Interviewer: The target is a TetR-family transcriptional regulator from Corynebacterium durum, possibly just one domain of it: MAPEQRQALIISAAIDVFSTSAYEATPLARIAKAAGTSEALIHKYFDNKATLYAQALATTYRELRERQKDADHPEHATRERICTGLLVYLDFLTEQPPGWAAILAHPGNEPQPAVEVRTNAIQDYASTIVDMIGGIHLDRDLYAINGFFGFLAVACLRWIEQGCPDDHRHSLIDAALGGLQGALGDWRS

The starting design is a 64-residue minibinder: MKDYTNEELVKIAKELAKENYRLQYYYEKLKKAKTEKEREKVVKLIRAYVNSPAYEEFLKKLLQ

Backbone model:
């Protein structure tokens, strides 16, 4: 088996285990058993549990961003482009193990390397929104964009806790879009 | 609330995709679906959307 395939299997096993077991309570041995490998091999590829967790999170966000880029229509107006990104995001959350979807949506008790991954992922998507609205022109814009991600974190966590009801998808999206529009003043394009 | 057949929902998504960005998203997912199970999941999402207030608002604007 190629090293890349082995690493992917370890990440997949980690996602499944962390979906049902808190980071600090999860021994690396449980992930090794779930992946059909040894702790020594996990240490070789990922150094430690914290880095494995962070790489699992980074891999997941990278997959999300790739799907959002693939679904994007750059010729659409700003509101519609953000709406499409949210449609992708909600679908993506339903495709994850529920505990992992909750971790993606809202930070809990997690190691510092994972905090950095999450912060970078949020900033990457935020910079995409900044480009769509033509840049930051007011201090209000900074609060509007940061508040949008805070809103999504709590709203999506609650949606996941309810079992991701399909008939709430568009209410969630419209609340998020409405909040962002109200905070910015308009869509700038 | 109207009871659409699955075939009617697919037709709605296909025909309104260029005027409704959410239906465009769902229609693109339908075209990428590789199994009947995947296709049925998307049709359920279209059903949820067309029975939502967001779709009713879209129709009102479209018909004015």
């Amino acid at each position: 088996m190629a090293p890349e395939q082995r690493q992917a299997l370890i990440i997949s096993a980690a996602i499944d285990v962390f979906s049902t077991s808190a980071y600090e309570a999860t021994p690396l041995a449980r992930i090794a058993k779930a992946a059909g490998t040894s702790e020594a091999l996990i240490h070789k590829y990922f150094d430690n549990k914290a880095t494995l967790y962070a790489q699992a999170l980074a891999t997941t966000y990278r997959e999300l961003r790739e799907r959002q880029k693939d679904a994007d229509h750059p010729e659409h107006a700003t509101r519609e482009r953000i709406c499409t990104g949210l449609l992708v995001y909600l679908d993506f959350l339903t495709e994850q193990p529920p505990g992992w979807a909750a971790i993606l949506a809202h930070p809990g008790n997690e190691p510092q390397p994972a905090v950095e991954v999450r912060t970078n992922a949020i900033q990457d998507y935020a910079s995409t929104i900044v480009d769509m609205i033509g840049g930051i022109h007011l201090d209000r814009d900074l609060y509007a964009i940061n508040g949008f991600f805070g809103f999504l974190a709590v709203a999506c966590l609650r949606w996941i806790e309810q079992g991701c009801p399909d008939d709430h998808r568009h209410s969630l999206i419209d609340a998020a879009l409405g909040g962002l529009q109200g905070a910015l003043g308009d869509w700038r394009s | 609330m109207k009871d659409y057949t699955n075939e009617e929902l697919v037709k709605i998504a296909k025909e309104l995709a260029k005027e409704n960005y959410r239906l465009q998203y769902y229609y693109e997912k339908l075209k990428k679906a590789k199994t009947e199970k995947e296709r049925e999941k998307v049709v359920k999402l279209i059903r949820a959307y067309v029975n939502s207030p967001a779709y009713e608002e879209f129709l009102k604007k479209l018909l004015q």

How does it sit?

Designer: Its second and third helices lie against a mostly helical patch of the target. On the second, Arg22 reaches the target's Cys83, Leu87 and His170, with Tyr21, Gln24, Tyr25 and Tyr26 making contacts around it and Lys29 pairing with the target's Asp91. The third adds Leu45, Ala48 and Tyr49. Every residue we discuss numbered above 64 is the target's. All structures and binding effects here are computed, not measured, and may be mistaken.

Interviewer: Binder Tyr21 rests on His76 and Glu80, and Leu45 on Asp166 and Arg169. Is predicted binding diminished in the p.Tyr21Arg + p.Leu45Tyr variant?

Designer: Yes, greatly. No reliable bound arrangement emerges, so neither replacement can be singled out.

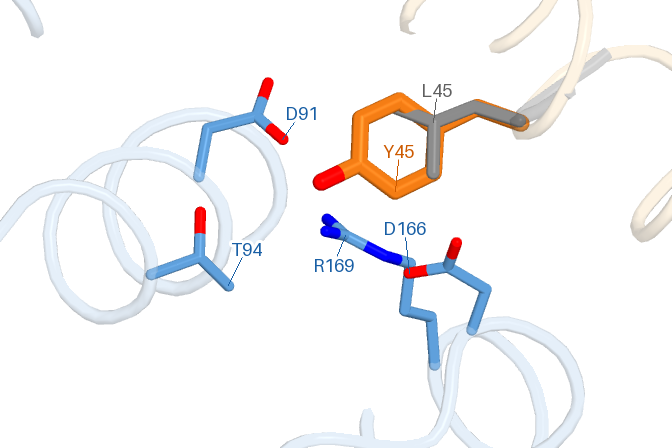
The p.Leu45Tyr replacement laid onto the earlier pose near Asp166 and Arg169, with the old side chain gray, the new one orange and target residues blue. Throughout, dashed lines are the polar contacts of just the one model drawn; the discussion ignores those that don't recur across predictions.

Interviewer: Arg22 also forms a salt bridge with Asp174, and both it and Tyr26 hydrogen-bond to His170. Is p.Arg22Ser + p.Tyr26Phe predicted to strengthen or weaken binding?

Designer: To weaken it sharply, leaving the placement uncertain. Serine has little reach and phenylalanine lacks a hydroxyl, so either could cost a bond to His170.

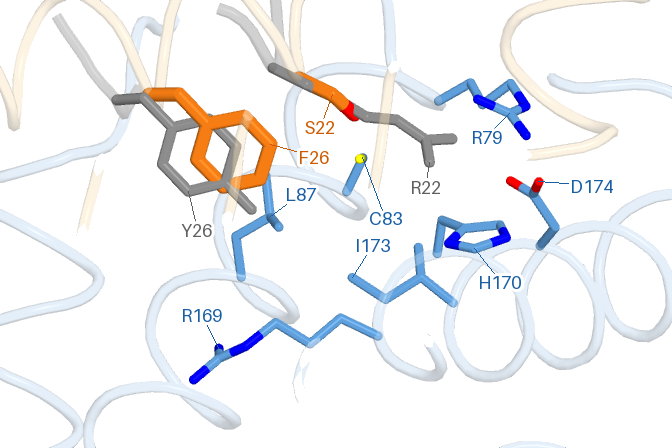
The p.Arg22Ser + p.Tyr26Phe replacements near target Leu87, His170 and Asp174.

Interviewer: Tyr25 covers Leu87 and Val88, hydrogen-bonding to Asp91 and the Leu87 backbone. Claim: changing it along with Arg22, as p.Arg22Gln + p.Tyr25Ile, improves predicted binding. Agree or disagree?

Designer: Disagree; it comes out far worse, with no dependable pose. Glutamine cannot form the salt bridge and isoleucine has no hydrogen-bonding side chain, so both may contribute.

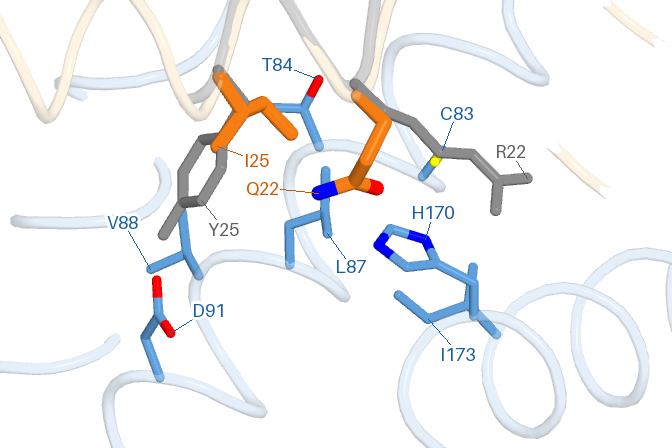
The p.Arg22Gln + p.Tyr25Ile replacements laid onto the earlier pose, by target Leu87, Asp91 and His170.

Interviewer: Gln24 touches and hydrogen-bonds to His73, in a target loop. With p.Gln24Phe, would the modelled complex be more or less stable?

Designer: Much less stable. Phenylalanine cannot make that bond, which may matter in this setting, but the docking is too uncertain to explain the loss.

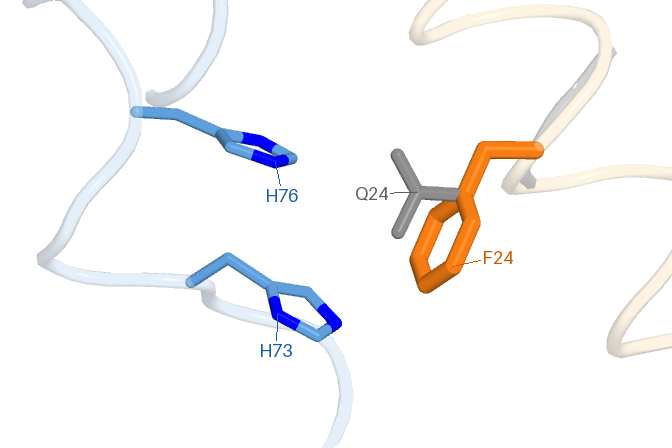
The p.Gln24Phe replacement beside target His73 and His76.

Interviewer: Tyr21 sits on His76 and Glu80, while Tyr25 bonds to Asp91. Is p.Tyr21Phe + p.Tyr25Trp expected to bind worse?

Designer: Yes, far worse, without a settled position. Both sites stay aromatic, so a ring alone seems insufficient for at least one of them.

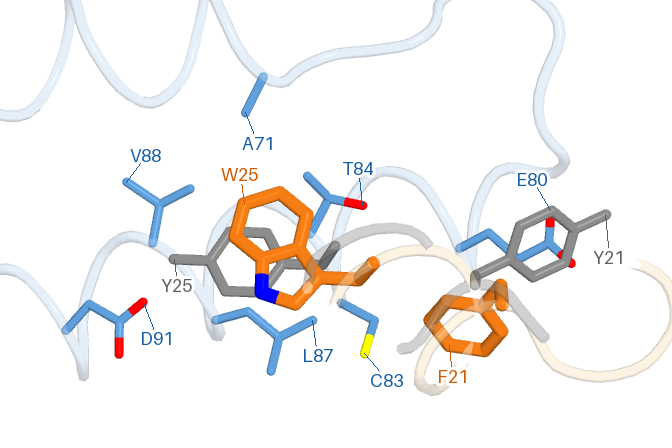
The p.Tyr21Phe + p.Tyr25Trp replacements near target Glu80, Leu87 and Asp91.

Interviewer: Take Arg22 alone, which spans Cys83, Leu87, His170 and Asp174. Does p.Arg22Asn diminish predicted binding?

Designer: Yes, severely. Asparagine touches only His170. It is probably too short to cover the hydrophobic pair or reach Asp174.

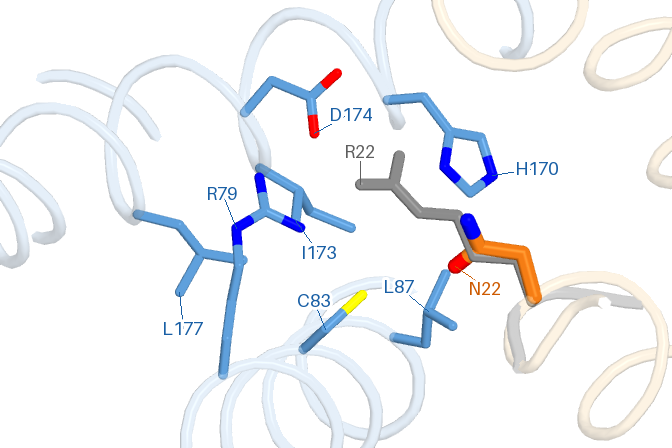
The p.Arg22Asn replacement among target Cys83, Leu87, His170 and Asp174.

Interviewer: Arg22 pairs with Asp174 but also lies near the like-charged Arg79. Should p.Arg22Glu strengthen or weaken binding?

Designer: It is predicted to weaken it greatly, and no convincing complex forms. Repulsion from Asp174 plausibly outweighs any attraction to Arg79. The starting design remains the best design so far.

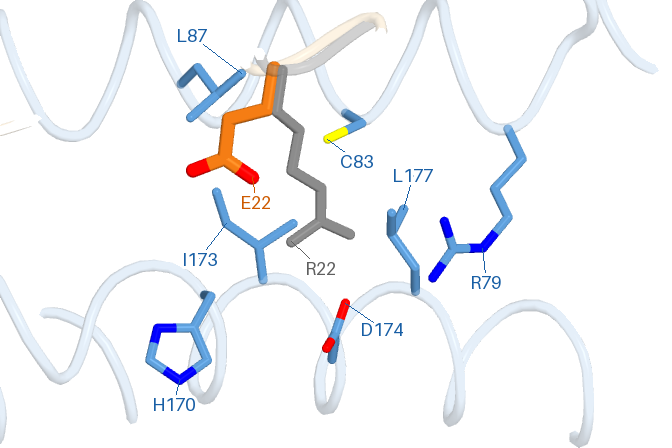
The p.Arg22Glu replacement near target Arg79, His170 and Asp174.

Interviewer: Tyr21 lies against His76 and Glu80, next to Arg22 with its salt bridge. Claim: p.Tyr21Gln + p.Arg22Tyr is a better predicted binder. Agree?

Designer: Agree, and both replacements are carried forward. Gln21 packs against Glu80 and Cys83 and hydrogen-bonds to the Glu80 backbone. Tyr22 contacts Cys83, Leu87, His170, Ile173 and Asp174, bonding to Asp174 and the His170 backbone. Its ring probably suits that partly hydrophobic surface while its hydroxyl serves the polar groups, though the credit belongs to the pair. Elsewhere, Ala48 gains Asp167 and Gln24 leaves His73.

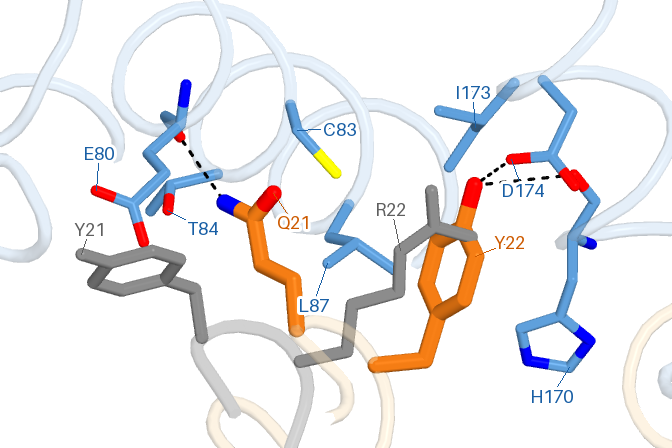
The p.Tyr21Gln + p.Arg22Tyr replacements with target Glu80, Cys83, Leu87, His170 and Asp174.

Interviewer: Gln24 now only grazes His76 and Glu80. If p.Gln24Phe went into this design, would the computed complex be more or less stable?

Designer: More stable, making this the best design so far. Phe24 packs against His73 and His76. Gln21 trades its Glu80 backbone bond for one to His76, Tyr22 gains a bond to the Asp174 backbone, and binder Glu28 loses its bond to His73. The same replacement fares badly in the starting design; here it presumably adds packing without sacrificing a bond from Gln24.

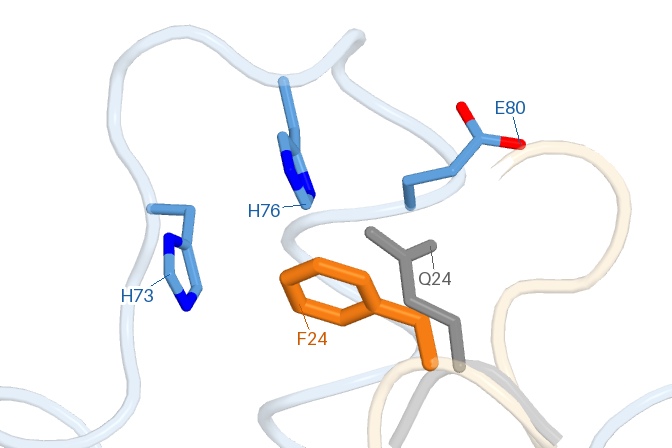
The p.Gln24Phe replacement with target His73, His76 and Glu80.

Interviewer: Tyr26 leans on His170 and hydrogen-bonds to it. Is p.Tyr26Phe expected to bind worse?

Designer: Yes, much worse. Phe26 keeps no persistent target contact, and Tyr22 loses its bond to the Asp174 backbone. Only a hydroxyl is removed, so that group probably holds the ring against His170.

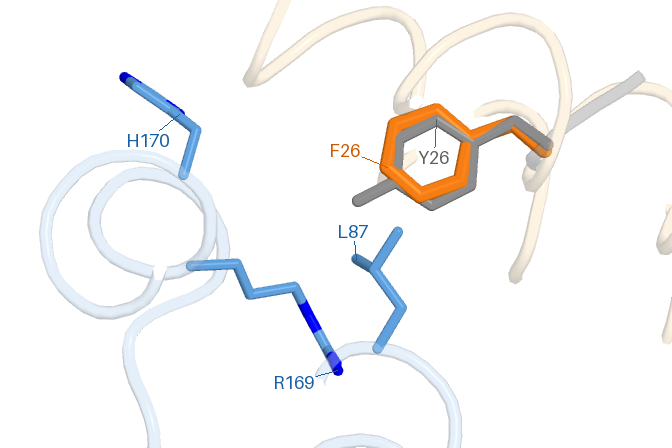
The p.Tyr26Phe replacement near target Arg169 and His170.

Interviewer: At that same contact between Tyr26 and His170, does p.Tyr26Arg diminish predicted binding?

Designer: Yes, heavily, and no trustworthy pose remains. Arginine can donate hydrogen bonds, but its positive charge may be unwelcome near the target's Arg169.

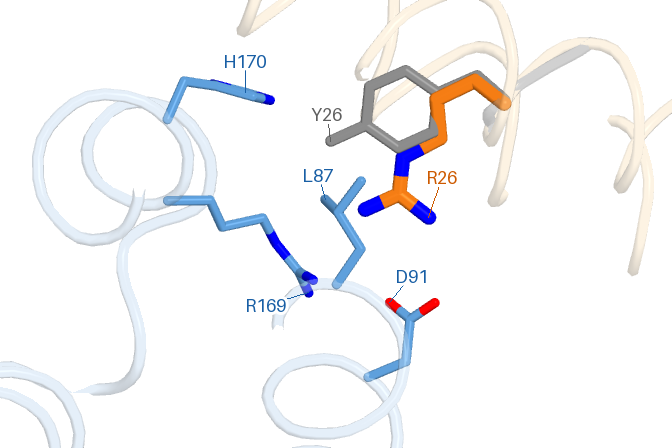
The p.Tyr26Arg replacement laid onto the earlier pose, near target Arg169 and His170.

Interviewer: Tyr25 now covers Thr84, Leu87, Val88 and Asp91, bonding to the last, and Tyr49 touches His170. Is p.Tyr25Glu + p.Tyr49Phe predicted to strengthen or weaken binding?

Designer: To weaken it greatly. Glu25 bonds to Thr84 and touches Leu87 but loses Val88 and Asp91, while Phe49 still meets His170. Phe24 also leaves His73, and hydrogen bonds shift at Gln21 and Tyr22. An acid near Asp91 looks the likelier problem, though it isn't isolated.

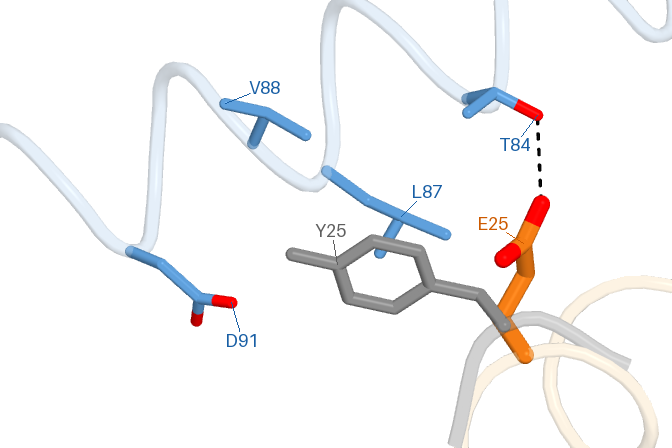
The p.Tyr25Glu replacement by target Thr84, Leu87, Val88 and Asp91.

Interviewer: Tyr26 and Tyr49 both contact His170. Claim: p.Tyr26Asp + p.Tyr49Glu beats the best design so far in predicted binding. Agree?

Designer: Disagree; it is worse, though by less than the other changes at 26. Asp26 swaps His170 for a salt bridge with Arg169, Glu49 hydrogen-bonds to His170, and Tyr22 stops packing on Asp174. The new polar links may partly compensate for the missing rings.

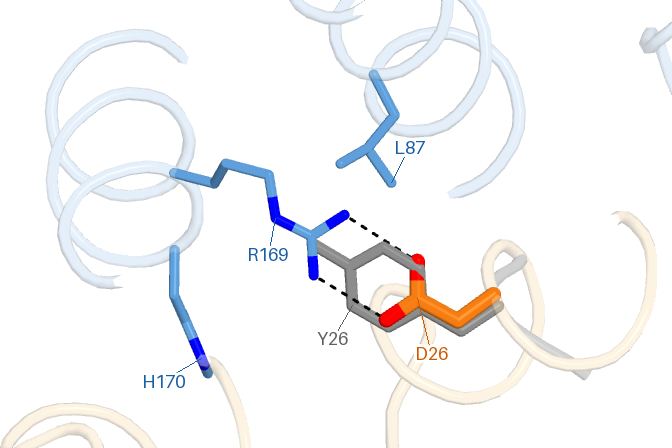
The p.Tyr26Asp replacement near target Arg169 and His170.

Interviewer: Gln21 bonds to His76 and Thr84, and Tyr22 to His170 and Asp174. Would p.Gln21Tyr + p.Tyr22His make the modelled complex more or less stable?

Designer: Far less stable, with no clear docking position. Histidine may fall short of tyrosine's reach, or the ring at 21 may disrupt glutamine's bonds.

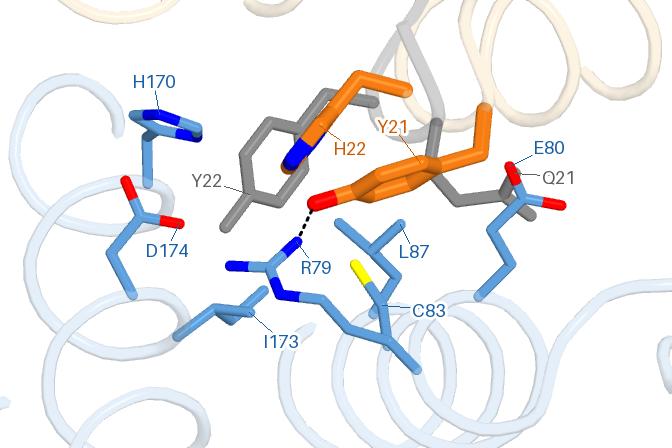
The p.Gln21Tyr + p.Tyr22His replacements near target Glu80, Cys83, His170 and Asp174.

Interviewer: Gln21 also packs against Glu80 and Cys83, and Leu45 against Asp166 and Arg169. Is p.Gln21Ser + p.Leu45Arg expected to bind worse?

Designer: Yes, far worse. Ser21 retains only Cys83. Arg45 forms salt bridges with Asp91 and Asp166, and Tyr26 gains a bond to Arg169, but Arg45 sits near Arg169 and Lys29 near Arg67. Those like charges, the lost bonds at 21, or both may outweigh the gains.

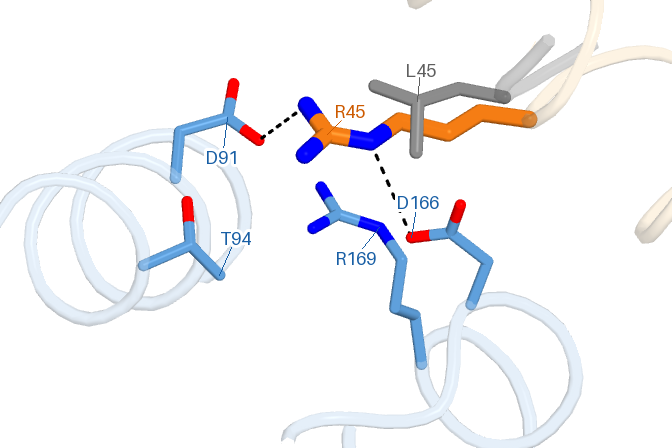
The p.Leu45Arg replacement among target Asp91, Asp166 and Arg169.

Interviewer: Tyr22 bonds to Asp174 and the His170 backbone, and Tyr49 rests on His170. Is predicted binding diminished with p.Tyr22Phe + p.Tyr49Met?

Designer: Yes, greatly. Phe22 keeps tyrosine's packing partners but none of its hydrogen bonds, and Gln21 loses its bond to His76. Met49 still touches His170. That points toward the missing hydroxyl at 22, without clearing methionine.

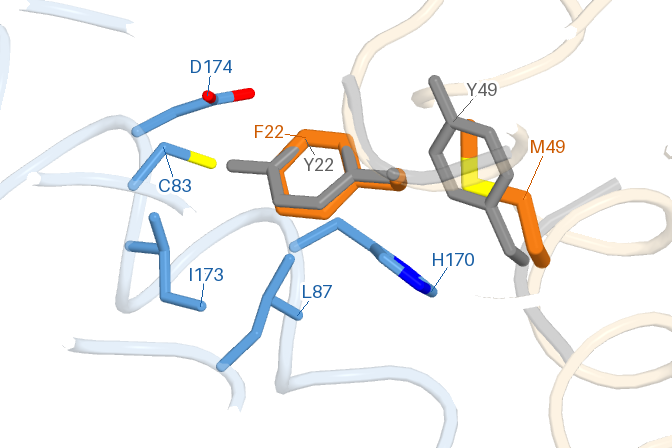
The p.Tyr22Phe + p.Tyr49Met replacements near target Leu87, His170 and Asp174.

Interviewer: Tyr22's ring lies against Cys83, Leu87 and Ile173. Is p.Tyr22Trp predicted to strengthen or weaken binding?

Designer: To weaken it sharply. Tryptophan keeps those contacts and His170, but loses Asp174 and the hydrogen bonds. Gln21 loses its bonds too, and Tyr26 stops packing on His170, suggesting that the bulkier ring displaces its neighbours.

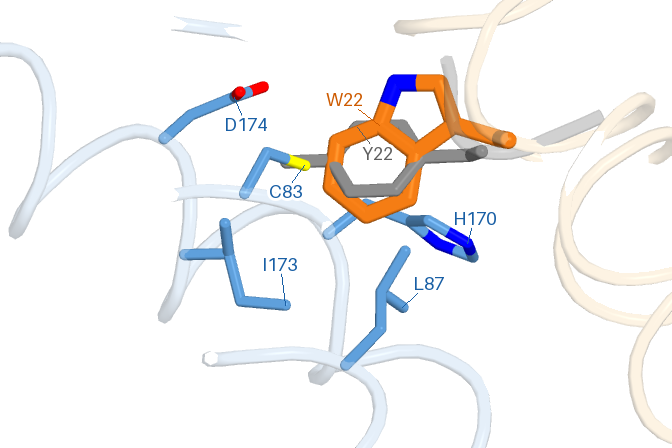
The p.Tyr22Trp replacement among target Cys83, Leu87, His170 and Ile173.

Interviewer: Tyr22 makes both hydrophobic contacts and bonds to Asp174. Claim: p.Tyr22Glu gives a better predicted binder. Agree?

Designer: Disagree; it is far worse. Glu22 touches Leu87 and bonds to His170, but gives up Cys83, Ile173 and Asp174, while Tyr26 loses His170. Again, an acid seems ill suited near Asp174.

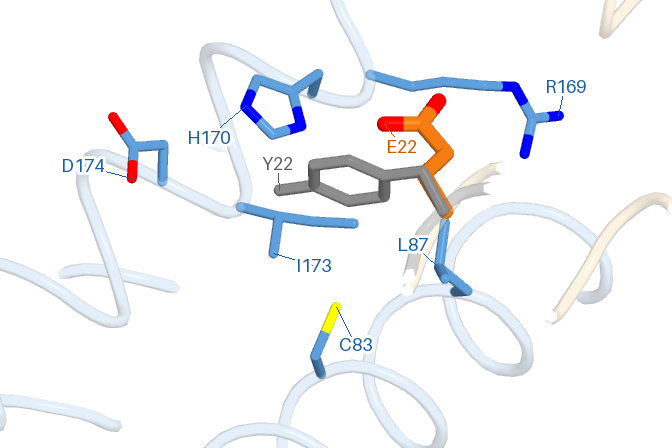
The p.Tyr22Glu replacement near target Leu87, His170 and Asp174.

Interviewer: Which design is best overall?

Designer: The one carrying p.Tyr21Gln + p.Arg22Tyr + p.Gln24Phe. It is predicted to bind far better than the start, with a confidently modelled interface.

Its sequence is: MKDYTNEELVKIAKELAKENQYLFYYYEKLKKAKTEKEREKVVKLIRAYVNSPAYEEFLKKLLQ

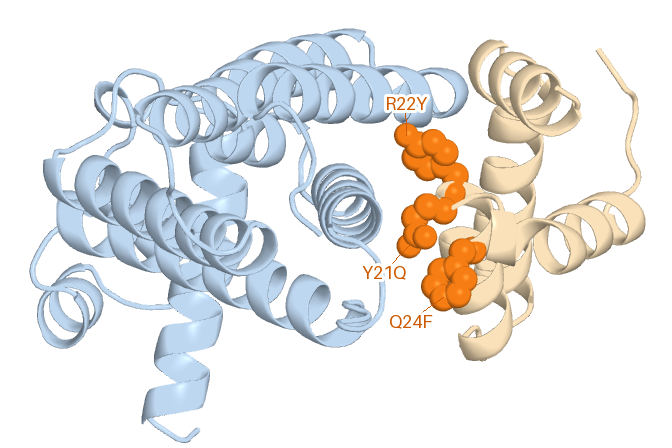
The whole final complex, with the target pale blue, the binder pale orange and side chains that differ from the start as orange spheres.

Interviewer: What does this target want from a binder?

Designer: The predictions favor tyrosine at binder position 22, with a ring for the target's Cys83, Leu87 and Ile173 and a hydroxyl for Asp174. They favor Tyr26 bonding to His170, and Tyr25 covering Leu87 and Val88 while bonding to Asp91. Glutamine at 21 supplies bonds to His76 and Thr84, and phenylalanine at 24 suits the loop histidines, though it helps only once Gln21 and Tyr22 are present. Lys29, Leu45, Ala48 and Tyr49 complete the interface, with their individual worth untested.

The predictions discourage short, acidic or oversized side chains at 22, and removing the hydroxyl or adding positive charge at 26. Less firmly, they discourage an acid at 25 and arginine at 45. A new salt bridge is no guarantee of improvement; this surface appears to prefer side chains that pack and hydrogen-bond at once.